Researcher: A phenylalanine on one strand of spermidine acetyltransferase lies right along the tail of this minibinder. Here are the starting sequences.

Target: MIRLEAITKDNFQECIYLDIEEDQKKFVAANIYSIAGAYVALTNKDFIPMIYAIYYKDIMVGFIAMSYELENGAYYYDVYRFMIDKRYQNKGYGKEALQKALEIIRTYPHGKASVVKVIYTKDNLKAKKIYESIGFKDTGSVNSDGEIIAQLHL

Binder: SSMTDEERLEVLRELLDKIENMDDDDEILELIREVIEENKDPDLQRLLKAIEDIFVSSGADKKTVVAKFIKALIDILENGLFSSLFRKYRTVL

Co-folded model of the target and the binder:
Amino acid sequence: MIRLEAITKDNFQECIYLDIEEDQKKFVAANIYSIAGAYVALTNKDFIPMIYAIYYKDIMVGFIAMSYELENGAYYYDVYRFMIDKRYQNKGYGKEALQKALEIIRTYPHGKASVVKVIYTKDNLKAKKIYESIGFKDTGSVNSDGEIIAQLHL
Amino acid sequence: SSMTDEERLEVLRELLDKIENMDDDDEILELIREVIEENKDPDLQRLLKAIEDIFVSSGADKKTVVAKFIKALIDILENGLFSSLFRKYRTVL
């Protein structure tokens, strides 16, 4: 069973050493950068971060970072980083982790929102397939870098 | 707090520069703690205490890990969390 645990000083080092294949590094930033972003967000009050290590049977297999954000007068939840370590990919852990993350989001820990958003590049076919299998729908919009914006209604 | 974002950045840049020119982990930790004591701004304190925690809890390569974290903080503070630099590169499963 997949479980999510908050990032703490006790699991931080293992998390930053999680790794992906070299040809995948174009799809996700390093975990240390994503964790630094959470601290900056808290400092600047830009969004409320929710960052977790992903475990299967007491093995850390990945990392997921989420946020509660305000845009154009509406609050939403967002998944801003999500990775599974190369040793544990293709085992369904990404889908299970996202389902657990949605369970947390549906408790509205920082406030009500209508949607969860994800963003992925057009060529990231594995991410696209997993997000669609959970029920995320392409909004028809892209960000300033041409990445697909998809959402799931809460 | 009356401290500006640029003033916070300058503290972080100076800390990074000093750490990169040091080799002794005990001296680096003392520097981090000195900077924490010298700077009472609550927002900067949050970042400095995270820097201390990461240094203390890192096993090998304490200097390298903490320098990488400070560089990430500086980059994100300079470019913003809503910039394309931070918002790209989201998912590998």

How do they fit together?

Modeller: The binder's third and fourth helices cover a helical face of the target that includes Tyr33, Ala36, Tyr39 and Val40. Its tail then runs between the target's Phe27 and that phenylalanine, Phe82, making backbone hydrogen bonds to both. All structures and outcomes here are computed predictions, untested by experiment.

Researcher: Call the best design at any point the template. Does S57A/F86Q strengthen the binder's hold?

Modeller: No, predicted binding gets weaker. The binder's Phe86 lies against target Tyr33, Gly37 and Tyr80, whereas glutamine finds no lasting contact. Binder Ala57 settles on target Lys9, and the tail's salt bridges to target Asp78 disappear. Losing the ring or those bridges could matter, but the mutations can't be judged separately.

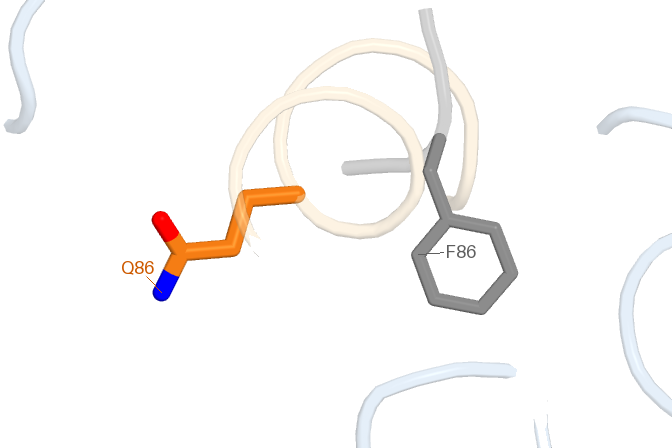
F86Q, with the old binder overlaid on the new pose: the old side chain is gray, the new one orange, and target residues, blue in other close-ups, are too distant to appear. In every panel, a dashed line is a polar contact in that particular model; the text goes by what most predictions agree on, which may be fewer bonds.

Researcher: Does V92R make the binder less effective?

Modeller: Yes, it is predicted to be less effective. The tail's Val92 nestles among target Ile20, Gln24, Phe27 and Val28. Arginine keeps the backbone bonds to target Phe82 and Ile84 but loses that packing, suggesting that a long, charged side chain fits this largely nonpolar pocket poorly.

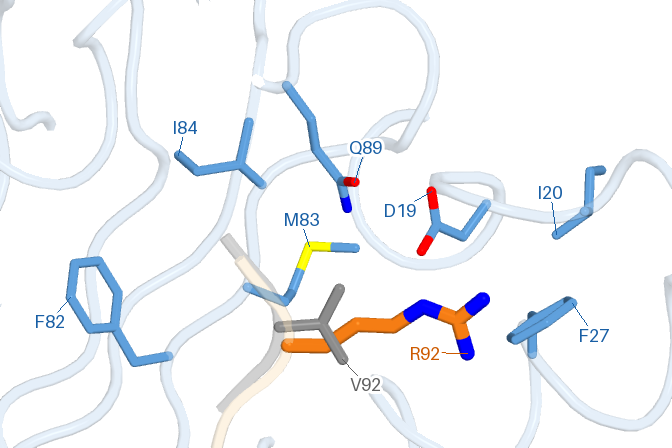
V92R beside target Ile20, Phe27, Phe82 and Ile84.

Researcher: How does the K68R/V92F variant compare with the template?

Modeller: It binds more weakly in the model. At binder position 68, either side chain only grazes target Ile32. Binder Phe92 reaches target Ile20 and Met83 but gives up Gln24, Phe27 and Val28. The ring may be too bulky despite being nonpolar, though it isn't tested alone.

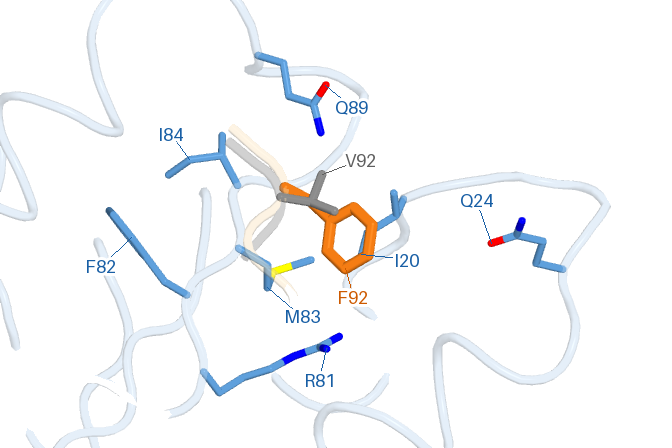
V92F with target Ile20, Gln24 and Met83.

Researcher: Would D5N tighten or loosen the grip?

Modeller: Tighten it, by the prediction. Asp5, in the binder's first helix, has no stable partner, while asparagine hydrogen-bonds to target Asn44. Binder Asp43 also gains a salt bridge to target Lys45. The neutral amide, able to donate as well as accept hydrogen bonds, probably suits this polar edge better. D5N joins the template.

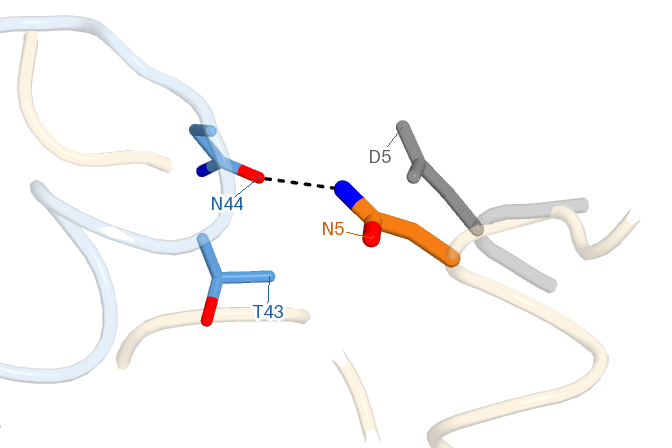
D5N near target Thr43 and Asn44.

Researcher: Does F86A/Y89R strengthen the hold?

Modeller: No, predicted binding stays roughly where it was, so the template stands. Binder Ala86 loses the ring's contacts, but binder Leu81 shifts onto target Tyr33 and Tyr80, perhaps compensating. Binder Arg89 lies along target Lys26, Phe27 and Val28, as tyrosine does. The ring at 86 thus appears dispensable in this combination.

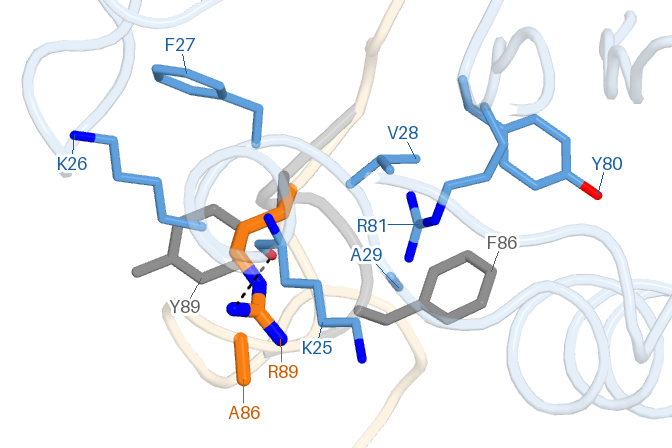
Y89R and F86A with target Lys26, Phe27, Val28 and Tyr80.

Researcher: Is the binder less effective with S84K/V92H?

Modeller: Yes, the model makes it less effective. Binder Ser84 just brushes target Asp145, and lysine finds no regular partner. Binder His92 hydrogen-bonds to target Asp19 but forfeits valine's packing. This again hints that larger residues fit badly at 92, although S84K may contribute.

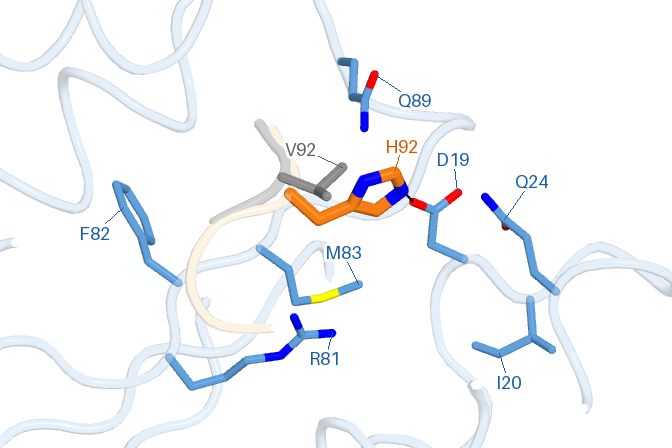
V92H with target Asp19, Ile20 and Gln24.

Researcher: Describe how F69L/R87P binds relative to the template.

Modeller: Far more weakly, according to the prediction. Phe69, on the binder's fourth helix, sits against target Ile32, Ile35, Ala36 and Tyr39. Leucine loses Ile35 and Tyr39 and picks up target Phe12. Proline removes the salt bridge from binder Arg87 to target Glu69 and restricts the backbone. Either mutation could be responsible.

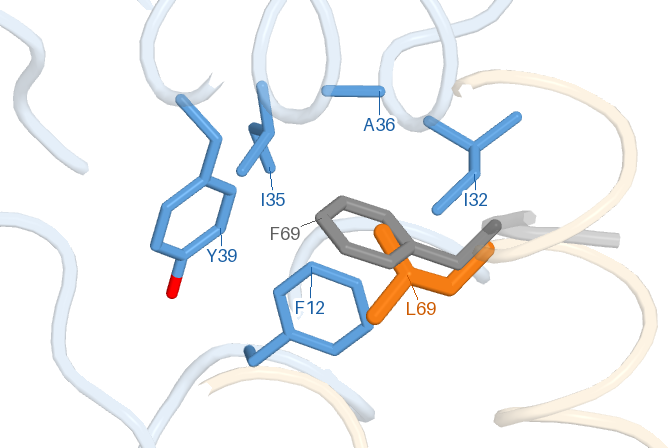
F69L among target Phe12, Ile32, Ile35, Ala36 and Tyr39.

Researcher: Would D43L/L81V tighten or loosen things?

Modeller: The prediction is a much looser grip. In the template, binder Asp43 touches target Thr43 and pairs with Lys45, while binder Leu81 covers target Gly37, Val40, Ala41, Asp46 and Phe47. Leucine at 43 cannot form a salt bridge, and valine at 81 has less reach. With no reliable pose for this variant, however, the cause is uncertain.

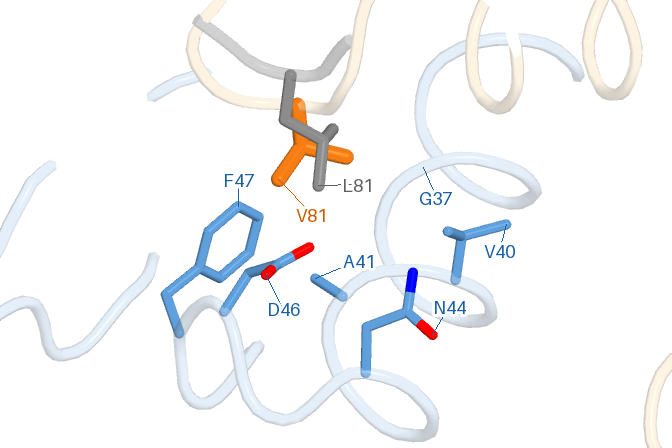
L81V with target Val40, Ala41, Asp46 and Phe47.

Researcher: Does L81T strengthen the hold?

Modeller: Yes, it strengthens predicted binding. Threonine, in the loop after the binder's fourth helix, keeps leucine's contacts except target Gly37 and adds a hydrogen bond to target Asp46. A methyl and a hydroxyl plausibly suit this boundary between nonpolar surface and an acid. L81T is carried forward.

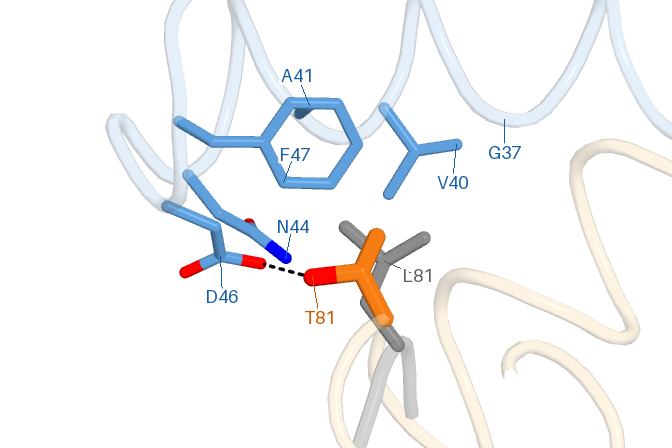
L81T beside target Val40, Ala41, Asp46 and Phe47.

Researcher: Does A72H/Y89K leave the binder less effective?

Modeller: No, it is expected to be more effective. Binder Ala72 touches target Tyr33, and histidine extends to Ile32 as well. Binder Lys89 preserves tyrosine's contacts along target Lys26 to Ala29. Binder Asp75 lets go of target Tyr33, while the backbone of binder Leu85 now bonds to it. Better coverage at 72 is a possible reason, but neither mutation is isolated. Both enter the template.

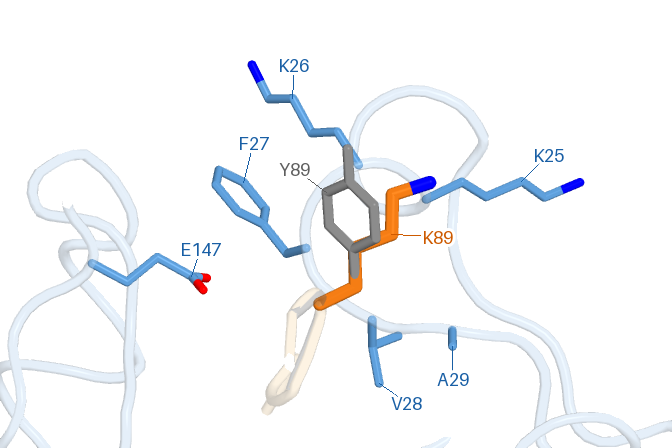
Y89K along target Lys26, Phe27, Val28 and Ala29.

Researcher: How does the F69W variant compare?

Modeller: Its predicted binding is far weaker, and no dependable pose emerges. Tryptophan may be too large for the space that binder Phe69 fills between target Ile32, Ile35, Ala36 and Tyr39, though there are no trustworthy contacts to confirm that.

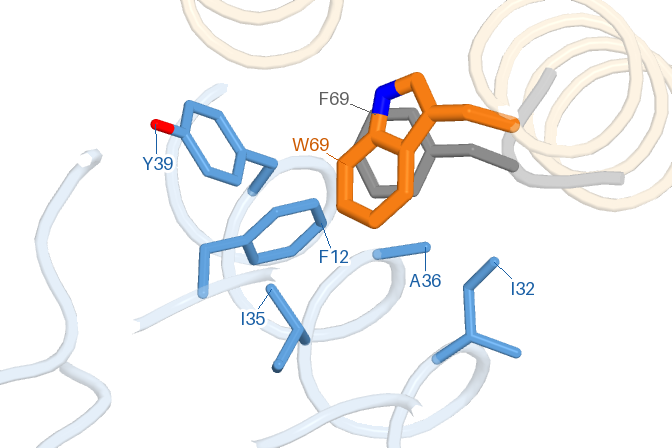
F69W with target Ile32, Ile35, Ala36 and Tyr39.

Researcher: Would F69L alone tighten or loosen the grip?

Modeller: Loosen it greatly in the model, again leaving the pose uncertain. So this mutation is damaging even without R87P. Since both a smaller and a larger nonpolar residue fare badly, the target's patch around Ala36 seems to need phenylalanine's particular size and flat shape.

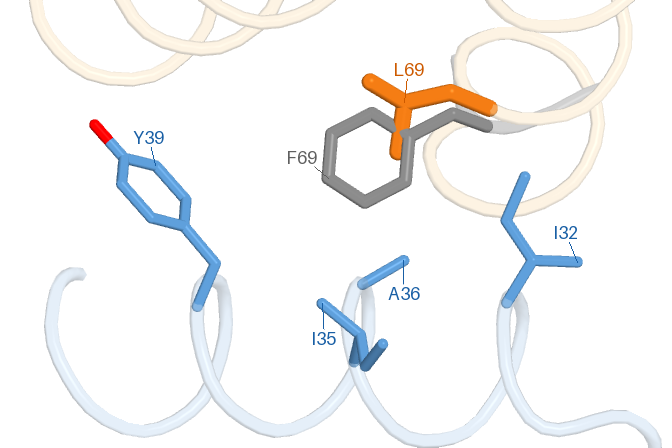
F69L with target Ile32, Ile35, Ala36 and Tyr39.

Researcher: Does D43Y/L85V strengthen the hold?

Modeller: No, computed binding gets much weaker. Binder Tyr43 still touches target Thr43 but loses the salt bridge to Lys45. Binder Val85 loses the backbone bond to target Tyr33, and binder Phe69 slips off target Ile35. Both variants replacing binder Asp43 fare badly, suggesting its charge matters, but each carries another mutation.

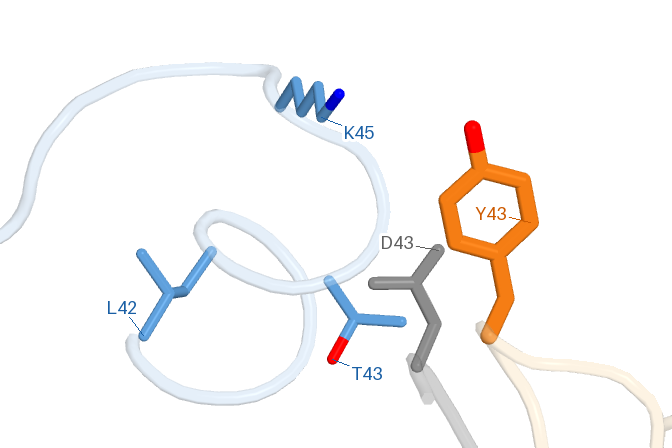
D43Y near target Leu42, Thr43 and Lys45.

Researcher: Does F82Y/K89R make the binder less effective?

Modeller: No, it is predicted to be equally effective. The binder's own Phe82 rests on target Asp46, and tyrosine adds a hydrogen bond to that residue's backbone without evident benefit. Arginine repeats lysine's contacts at binder position 89. The template is unchanged.

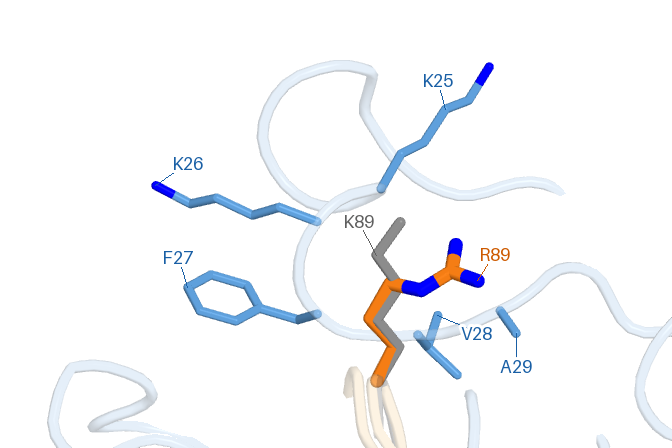
K89R along target Lys26, Phe27, Val28 and Ala29.

Researcher: Describe the R90M variant against the template.

Modeller: It binds more weakly in the prediction. Methionine keeps the tail's backbone bonds and its packing on target Tyr80 and Ile119. It loses arginine's salt bridge to target Asp78 and hydrogen bond to the backbone of target Val79. Those polar links apparently outweigh any repulsion from the target's nearby Arg81.

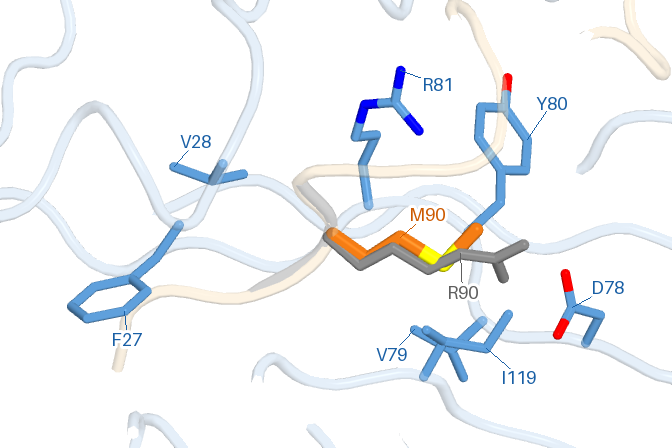
R90M with target Asp78, Val79, Tyr80, Arg81 and Ile119.

Researcher: Would V92A tighten or loosen the grip?

Modeller: Neither, the model suggests. Binder Ala92 loses target Phe27 but still touches Ile20, Gln24 and Val28, with its backbone bonds intact. The pocket seems to tolerate a smaller residue better than a larger one. The template keeps valine.

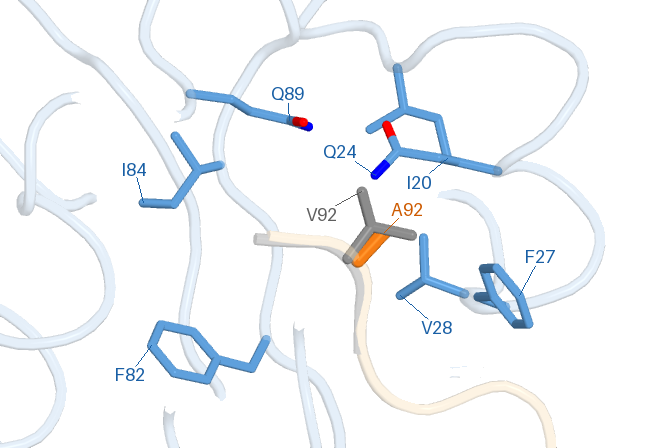
V92A among target Ile20, Gln24, Phe27 and Val28.

Researcher: Does L93T strengthen the hold?

Modeller: No, expected binding stays about level, and leucine remains. At the binder's tip, threonine still meets target Phe82 and Ile84 but no longer Met83 or Ile130. That extra packing apparently adds little.

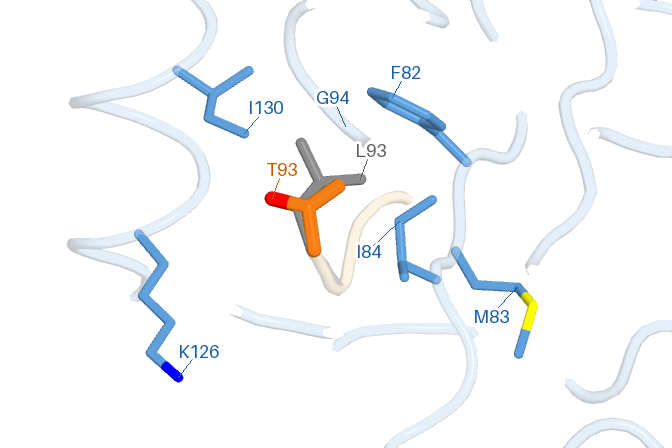
L93T with target Phe82, Met83, Ile84 and Ile130.

Researcher: Does D61H render the binder less effective?

Modeller: No, it is about as effective in the model. Asp61, in a binder loop, only skims target Tyr17, and histidine has no persistent contact, as fits a peripheral position. Binder Leu85 loses its bond to target Tyr33 at no apparent cost. The mutation isn't kept.

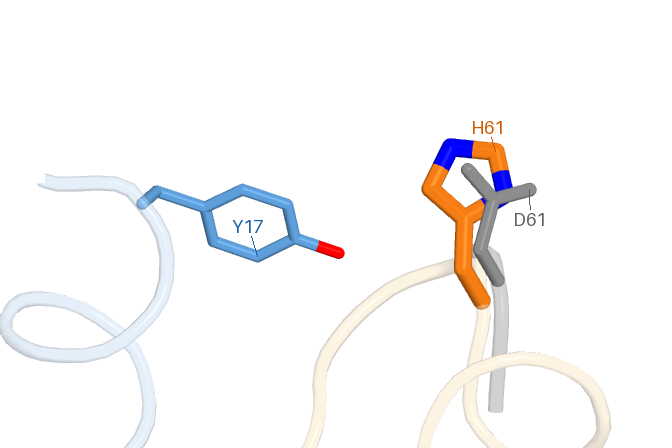
D61H near target Tyr17.

Researcher: Which design is best overall?

Modeller: The one carrying D5N/A72H/L81T/Y89K. It is predicted to bind far better than the starting design, with a confidently modelled interface.

Final binder: SSMTNEERLEVLRELLDKIENMDDDDEILELIREVIEENKDPDLQRLLKAIEDIFVSSGADKKTVVAKFIKHLIDILENGTFSSLFRKKRTVL

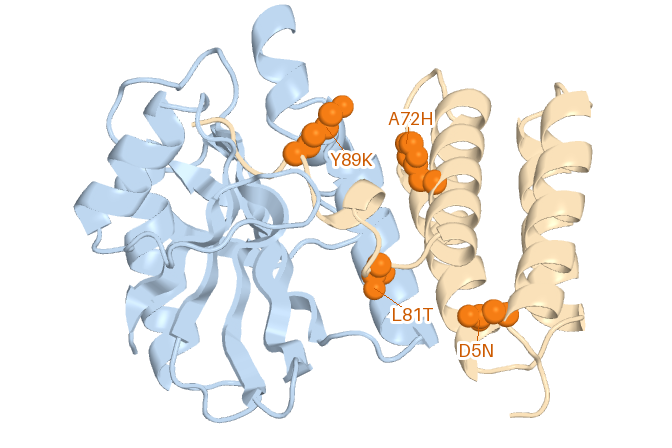
The final complex, with the target pale blue, the binder pale orange and side chains that differ from the start as orange spheres.

Researcher: What does this target want from a binder?

Modeller: On the helical face, the predictions favor phenylalanine at binder position 69, against target Ile32, Ile35, Ala36 and Tyr39. Around it they favor polar partners: binder Asn5 for target Asn44, binder Thr81 for target Asp46 and, less certainly, binder Asp43 for target Lys45. Binder His72 and Lys89 are supported only as a pair.

In the tail, they favor backbone bonds to target Phe27, Ala29, Phe82 and Ile84, arginine at binder position 90 for target Asp78, and a small nonpolar residue at 92. Binder positions 61, 89 and 93 look more permissive. The changes to avoid are leucine or tryptophan at 69, loss of the charge at 90 or probably 43, and anything bulky at 92.